Supplementary Note: Side-chain swaps in a three-helix minibinder against an FMN-binding oxidase-family protein

The target is a bacterial protein related to pyridoxamine 5'-phosphate oxidase, from a family that binds FMN. The site on it poses a mixed chemical problem. Exposed strands offer small nonpolar side chains (V19, V33, C67, A69) beside the polar Q31, aromatic residues stand around them (F17, W35, Y72, Y74, W110), and charges of both signs lie close by (D26, R30, R52, K54, D70). A binder has to cover the greasy part without stranding a charge on it, and still answer the polar groups. Every structure and every ranking described here is computed, not measured, so whether any of these designs binds in reality is unknown.

Target sequence: MAVIPEYLRDFLLAPRFAVLATIAPDGLPRQSVMWYDVLDQETILMNTAVGRAKLDDLRRDPRASLCIADGYRYVTVIGRVELIEDQERAQADIARLAVRYVGEEEARSWIPQFRAQRRVTLLLRIERVLAHGFAGA
Starting binder, 87 residues: MKTVEEIMQEVVELVLEDPEVDPDDEEAMNVVSALAVSLFIIFVNENKGDVFDPNDSDTELTQKAIRKIFEKMRKMLKEEARERKKQ

Backbone model:
Amino acid sequence: MAVIPEYLRDFLLAPRFAVLATIAPDGLPRQSVMWYDVLDQETILMNTAVGRAKLDDLRRDPRASLCIADGYRYVTVIGRVELIEDQERAQADIARLAVRYVGEEEARSWIPQFRAQRRVTLLLRIERVLAHGFAGA
Amino acid sequence: MKTVEEIMQEVVELVLEDPEVDPDDEEAMNVVSALAVSLFIIFVNENKGDVFDPNDSDTELTQKAIRKIFEKMRKMLKEEARERKKQ
Repeated sequence: MAVIPEYLRDFLLAPRFAVLATIAPDGLPRQSVMWYDVLDQETILMNTAVGRAKLDDLRRDPRASLCIADGYRYVTVIGRVELIEDQERAQADIARLAVRYVGEEEARSWIPQFRAQRRVTLLLRIERVLAHGFAGA
Repeated sequence: MKTVEEIMQEVVELVLEDPEVDPDDEEAMNVVSALAVSLFIIFVNENKGDVFDPNDSDTELTQKAIRKIFEKMRKMLKEEARERKKQ
């Protein structure tokens, strides 16, 4: 078990570009851009829709990594994903992520589209954190 | 404006700055190649606009393109790692 090191908190708390890697059926990674939020020191929150290949990957093999970068600074968060399929929770989570990344006004315009989907919350339980490009700890 | 090839080369050099990777360890190469593809996706969006969907991008067409990028970057990483071992 690992927690997010203190010196990386401010970096990860900002809404940055991030790429999730899951394990495809051939054992190679499947990668996609994701919105994320730090839920607590051991957990990163993400969300996807039913019908996406990454969800099938995670149902078969929960191992995943999330690469978060800004220029030449990057952090790789490695762990296992817990799936939450309760729709009240999953819909609240995607709405929260949208507000975080695009703001309340634009996120509100996305709500009907989210509600037309079945959503799944992805909780990445952190096992390892690797960082590059950070001066000192 | 950088080309796709220039971005790939930049990412390969960046990824190999920290972790030493054995180019003959296939599992380690998969891990470092996944990192390289992730950085490539991010750099492309930063340099060329939103070429990759900014959230939940998982269409079949995009996945086929990313798999080809993975294969190419894996090869580039193996070649560069081998060259660095000669030095």

In the starting model, binder helix 2 lies over the target's strands, with V37, S38, L39, I41 and I42 facing them. Helix 1 reaches the target's Y72 and H132, a loop follows V33, and helix 3 places R67 against D26.

Round 1 makes the swap V37E, in the middle of binder helix 2. It ranks far lower than the starting design, which stays in place. V37 packs against the target's Q31; E37 still does, and adds a hydrogen bond to it. That bond probably does not repay the cost of placing a charge on a largely nonpolar face.

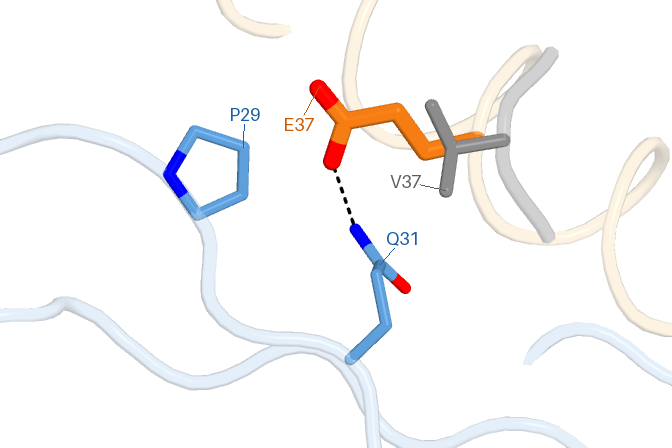
Close-up of V37E near the target's P29 and Q31, with the old side chain in gray, the new one in orange and the target in blue. In every panel, a dashed line is a polar contact in that particular model; the description keeps to bonds found in a majority of the models.

Round 2 tries L39V, also on helix 2, and the prediction puts it behind; the starting design is kept. L39 packs against the target's C67 and Y74, whereas V39 keeps only Y74. The shorter side chain likely fills this greasy spot less well.

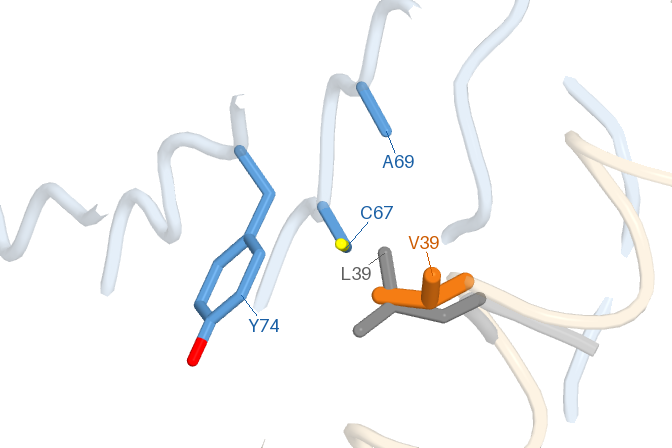
Close-up of L39V, with the target's C67, A69 and Y74.

Round 3 reverses a charge on helix 3 with E79K. It is predicted to be harmless, ranking about level, and is not carried forward. Neither side chain has a steady contact with the target, which fits the flat result.

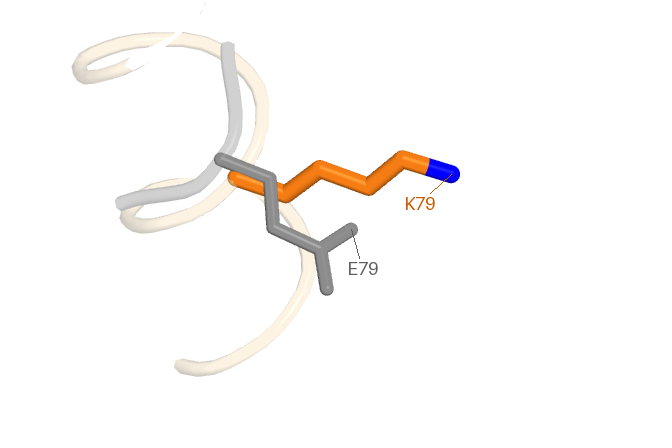
Close-up of E79K, with no target residue close enough to be drawn.

Round 4 lengthens an acidic side chain in the loop after helix 2, D53E. The ranking hardly moves, and the starting design remains the best so far. Both residues only graze the target's V33, and both carry the same negative charge, so little changes in the chemistry. Nearby, S57 loses its hydrogen bond to the backbone of V33, with no visible penalty.

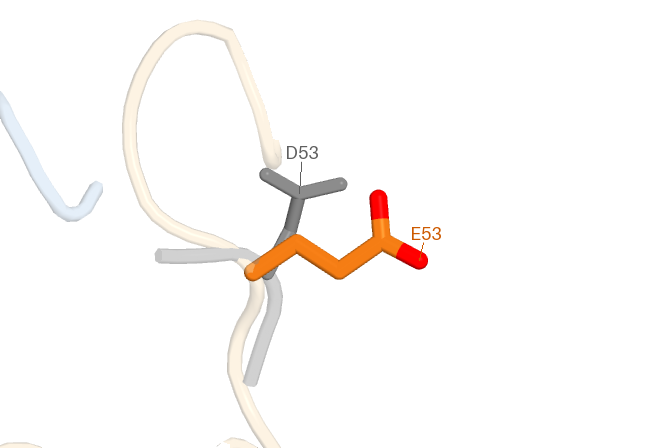
Close-up of D53E, with no target residue close enough to be drawn.

Round 5 adds one methyl group on helix 2 with S38T. The swap is predicted to impair binding and is dropped. T38 keeps all that S38 has: packing on the target's V19 and C67, and a hydrogen bond to Q31. The contacts at this position therefore do not explain the drop, though a tight fit with little room for extra bulk is a plausible reading.

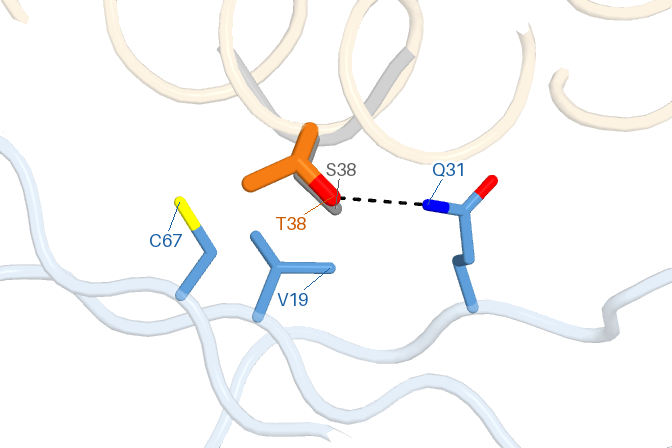
Close-up of S38T, with the target's V19, Q31 and C67.

Round 6 combines L35M on helix 2 with S57L in the loop. Together they rank far lower, and the starting design stays. M35 still packs against the target's Y74. L57 packs on V33 but cannot make the hydrogen bond that S57 makes to that residue's backbone. Losing this polar partner may contribute, but round 4 lost the same bond without harm, so the contacts leave much of the fall unexplained, and the two swaps cannot be separated.

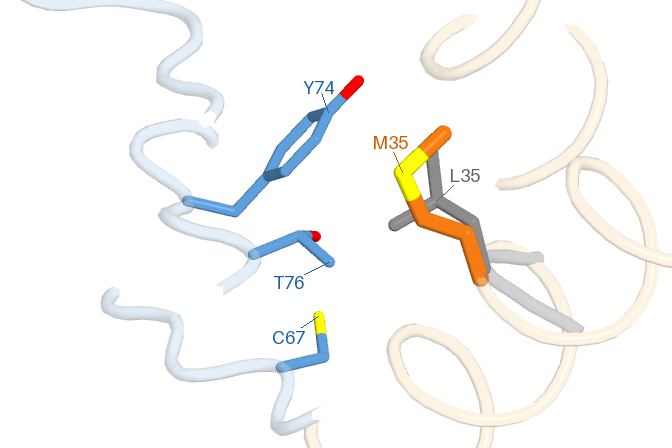
Close-up of L35M, with the target's C67, Y74 and T76.

Round 7 pairs I41Y on helix 2 with D56S in the loop. The pair is predicted to be strongly harmful, and neither swap is kept. I41 packs against the target's V19; Y41 touches both V19 and V33. Position 56 has no steady contact before or after. The larger, partly polar tyrosine may fit poorly among these small side chains, although the pair was not split.

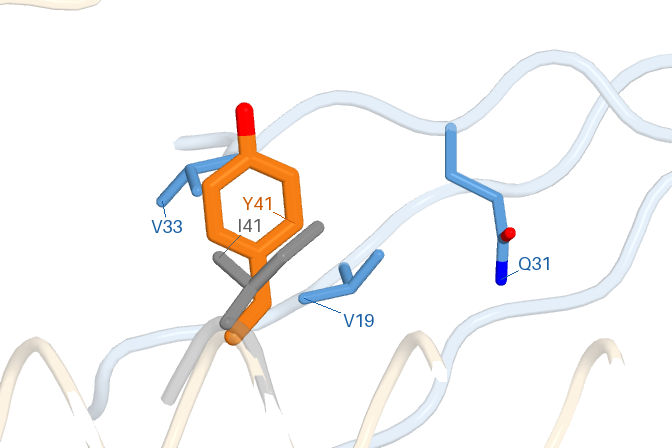
Close-up of I41Y, with the target's V19, Q31 and V33.

Round 8 changes two loop residues, D50N and N55Q. This pair comes out ahead in the prediction and becomes the best design so far. N50 has lost the negative charge of D50 and now just grazes the target's F17. Q55 packs against W110, where N55 had no steady contact. The longer side chain probably helps by reaching that aromatic surface, but the two swaps were made together and the credit cannot be divided.

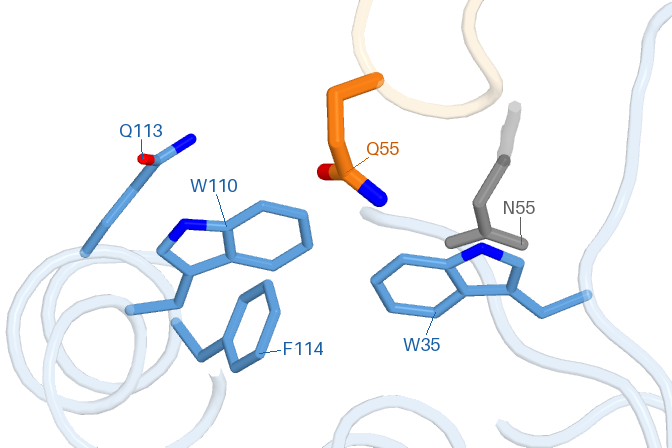
Close-up of N55Q, with the old binder laid onto the new pose and the target's W35, W110, Q113 and F114 drawn.

Round 9 starts from that new best and tries N45I, at the end of helix 2, with N50Q. The result is a near tie, so N45 and N50 stay. I45 packs against the target's F17 and V33, where N45 meets F17 alone, while Q50 gives up the light touch on F17. Extra greasy contact at this edge appears to add little, at least in this pairing.

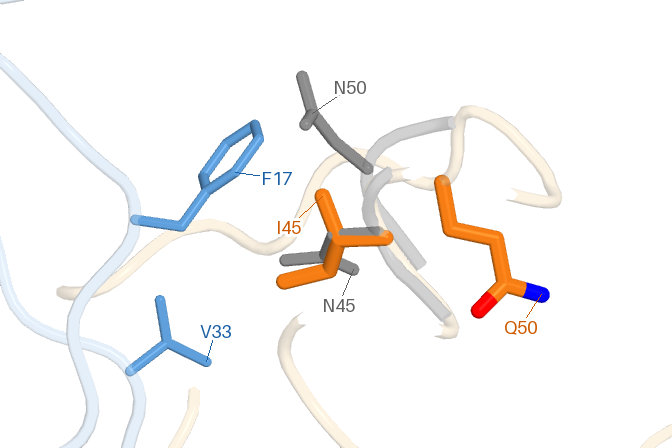
Close-up of N45I and N50Q, with the target's F17 and V33.

Round 10 joins N30L, near the start of helix 2, with I42R, further along it. The double swap ranks far lower and is discarded. I42 packs against the target's F17, V19, C67 and A69; R42 merely brushes G71. L30 meanwhile gains packing on A21, R63 and A64. Swapping a buried greasy side chain for a charged one is the likeliest source of the damage, though the pair leaves this unproven.

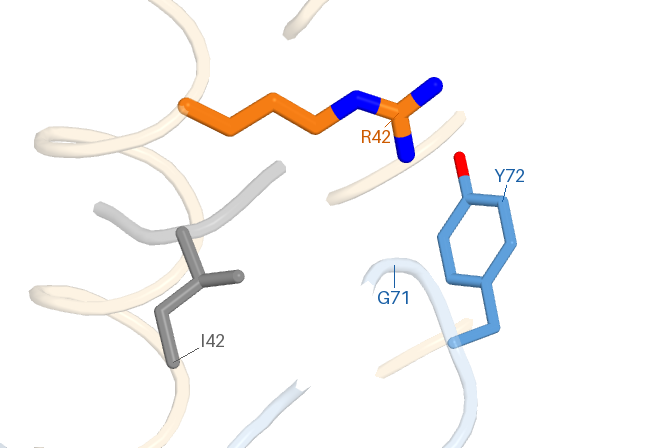
Close-up of I42R, with the old binder laid onto the new pose and the target's G71 and Y72 drawn.

Round 11 tests L39I on helix 2 together with P54D in the loop. The pair falls behind, and the design from round 8 is retained. I39 keeps the target's Y74 but loses C67, as V39 did in round 2. D54 still packs on V33 and trades its packing on W35 for a hydrogen bond. Both isoleucine and valine branch close to the backbone, which may suit position 39 less than leucine does; the share due to P54D is unknown.

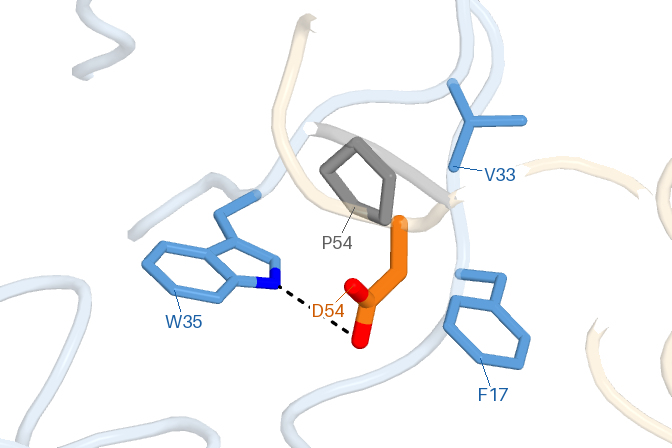
Close-up of P54D, with the target's F17, V33 and W35.

Round 12 returns to loop position 53, this time with D53T. The swap is predicted to be helpful and is carried forward as the best design so far. T53 lightly touches the target's F17 and V33, and neighbouring P54 now packs on F17, while I42, N45 and E46 lose their contacts with it. Removing a charge beside nonpolar residues is a reasonable explanation, and it fits the flat result for D53E, which kept the charge.

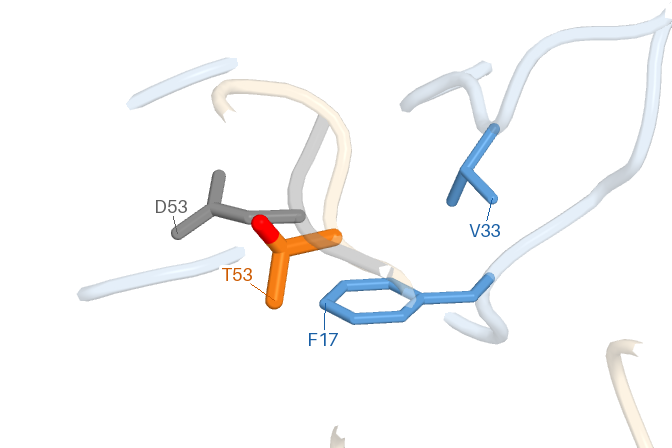
Close-up of D53T, with the target's F17 and V33.

Round 13 puts an acid in the middle of helix 2 with S38D. It ranks lower, so S38 remains. The listed contacts are unchanged: D38 still packs on the target's V19 and C67 and still bonds to Q31. A larger, charged group beside nonpolar neighbours probably carries a cost that the contacts do not show.

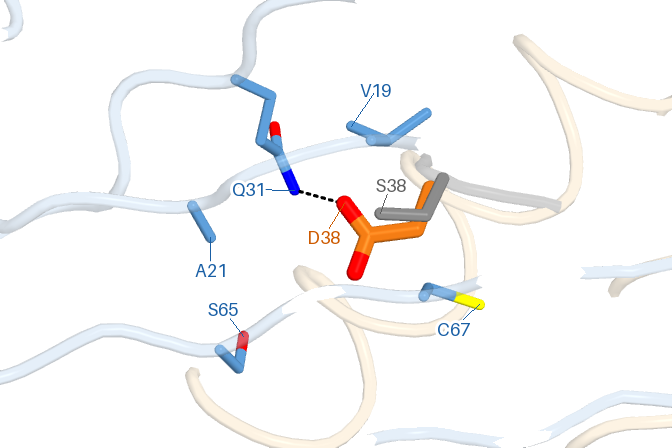
Close-up of S38D, with the target's V19, A21, Q31, S65 and C67.

Round 14 exchanges one greasy residue for another on helix 3, M73L. The prediction sees no real difference, and M73 is kept. Neither residue has a steady contact with the target, so the swap has little to alter directly.

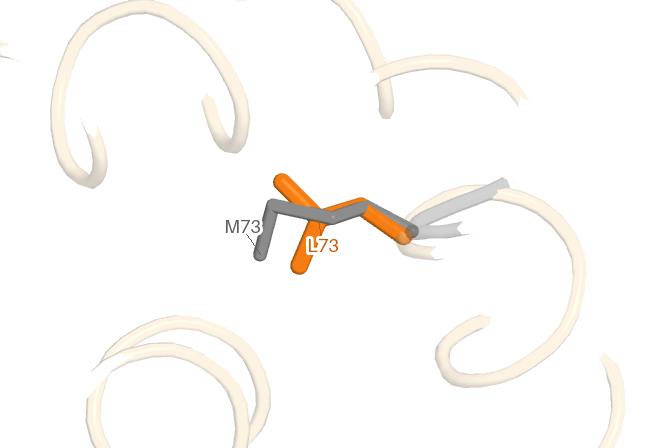
Close-up of M73L, with no target residue close enough to be drawn.

Round 15 introduces a positive charge on helix 1 with Q9K. This too leaves the ranking about where it was, and Q9 stays. Position 9 lacks a steady target contact with either residue, consistent with a neutral outcome.

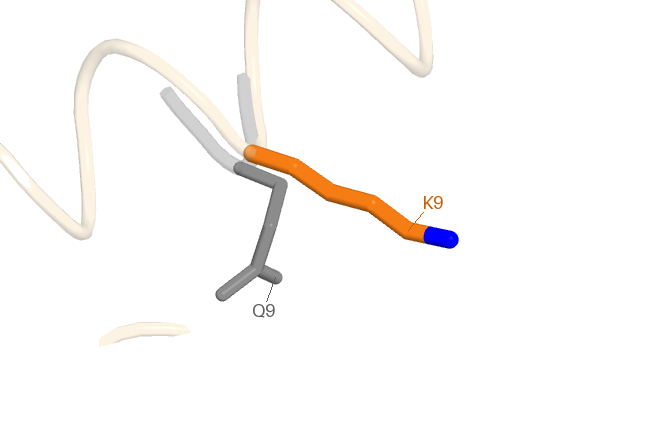
Close-up of Q9K, with no target residue close enough to be drawn.

Round 16 repeats S38D with E20V added in the loop after helix 1. The combination is predicted to impair binding, and the best design is unchanged. Position 20 touches nothing steadily in either form, and D38 again keeps the contacts of S38. Since S38D alone also ranked lower, the acid is the likelier burden, and E20V at least does not rescue it.

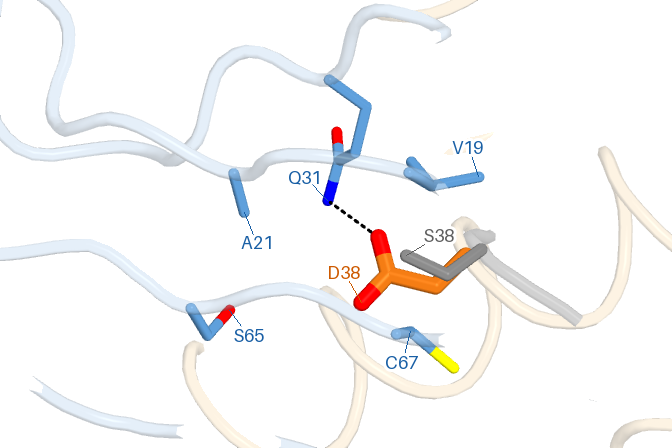
Close-up of S38D in the design that also carries E20V, with the target's V19, A21, Q31, S65 and C67.

Round 17 replaces two acids with greasy residues, E17L on helix 1 and E46I at the end of helix 2. The pair ranks lower and is set aside. E17 packs on and hydrogen-bonds to the target's H132; L17 has no steady contact. E46 sits near the like-charged D70 but bonds to the backbone of G71, while I46 packs on F17 instead. Losing two polar links is a plausible cause, with the shares unresolved.

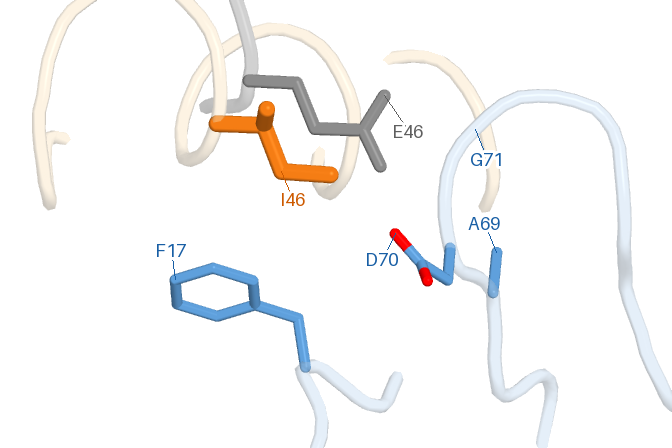
Close-up of E46I, with the target's F17, A69, D70 and G71.

Round 18 sets two leucines into helix 2, I41L and F43L. They come out behind, and neither is adopted. L41 still packs on the target's V19. F43 packs on G71 and Y72, but L43 keeps only G71. The lost aromatic contact with Y72 may matter most, although the swaps were not tried separately.

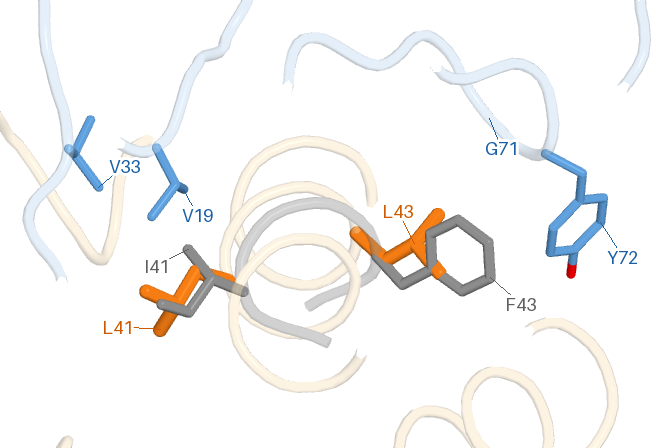
Close-up of I41L and F43L, with the target's V19, V33, G71 and Y72.

The best design overall is therefore the one from round 12. It differs from the start by D50N, N55Q and D53T, all in the loop after helix 2, and is predicted to bind better than the starting design.

Final binder: MKTVEEIMQEVVELVLEDPEVDPDDEEAMNVVSALAVSLFIIFVNENKGNVFTPQDSDTELTQKAIRKIFEKMRKMLKEEARERKKQ

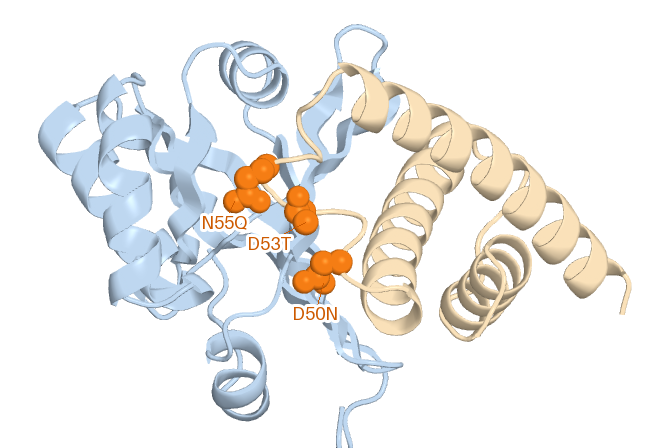
The whole final complex, with the target in pale blue, the binder in pale orange and the side chains that differ from the start as orange spheres.

For this target, the predictions favor a greasy helix 2 with one small polar residue in it. Position 37 wants a small nonpolar side chain, not an acid. Position 39 favors leucine: valine ranks lower alone, and isoleucine does in a pair. Positions 41 and 42 seem to want nonpolar side chains of isoleucine's kind against the target's V19, C67 and A69, though every test there was paired. S38, which meets Q31, tolerates neither an added methyl nor an acid. An aromatic at 43, facing Y72, and acids at 17 and 46, serving H132 and the backbone of G71, look worth keeping, with the same caution about pairs. In the loop, an uncharged residue at 53 near F17 and V33 is favored, as is the pair N50 and Q55, the latter lying on W110. On helix 3, Q63, R67 and F70 meet R30, D26 and P29 in the model, but no swap tested them. Positions 9, 73 and 79 lie away from the target and accept change without visible gain. Above all, the predictions advise against placing charge on the nonpolar centre of helix 2, even where it forms a new hydrogen bond.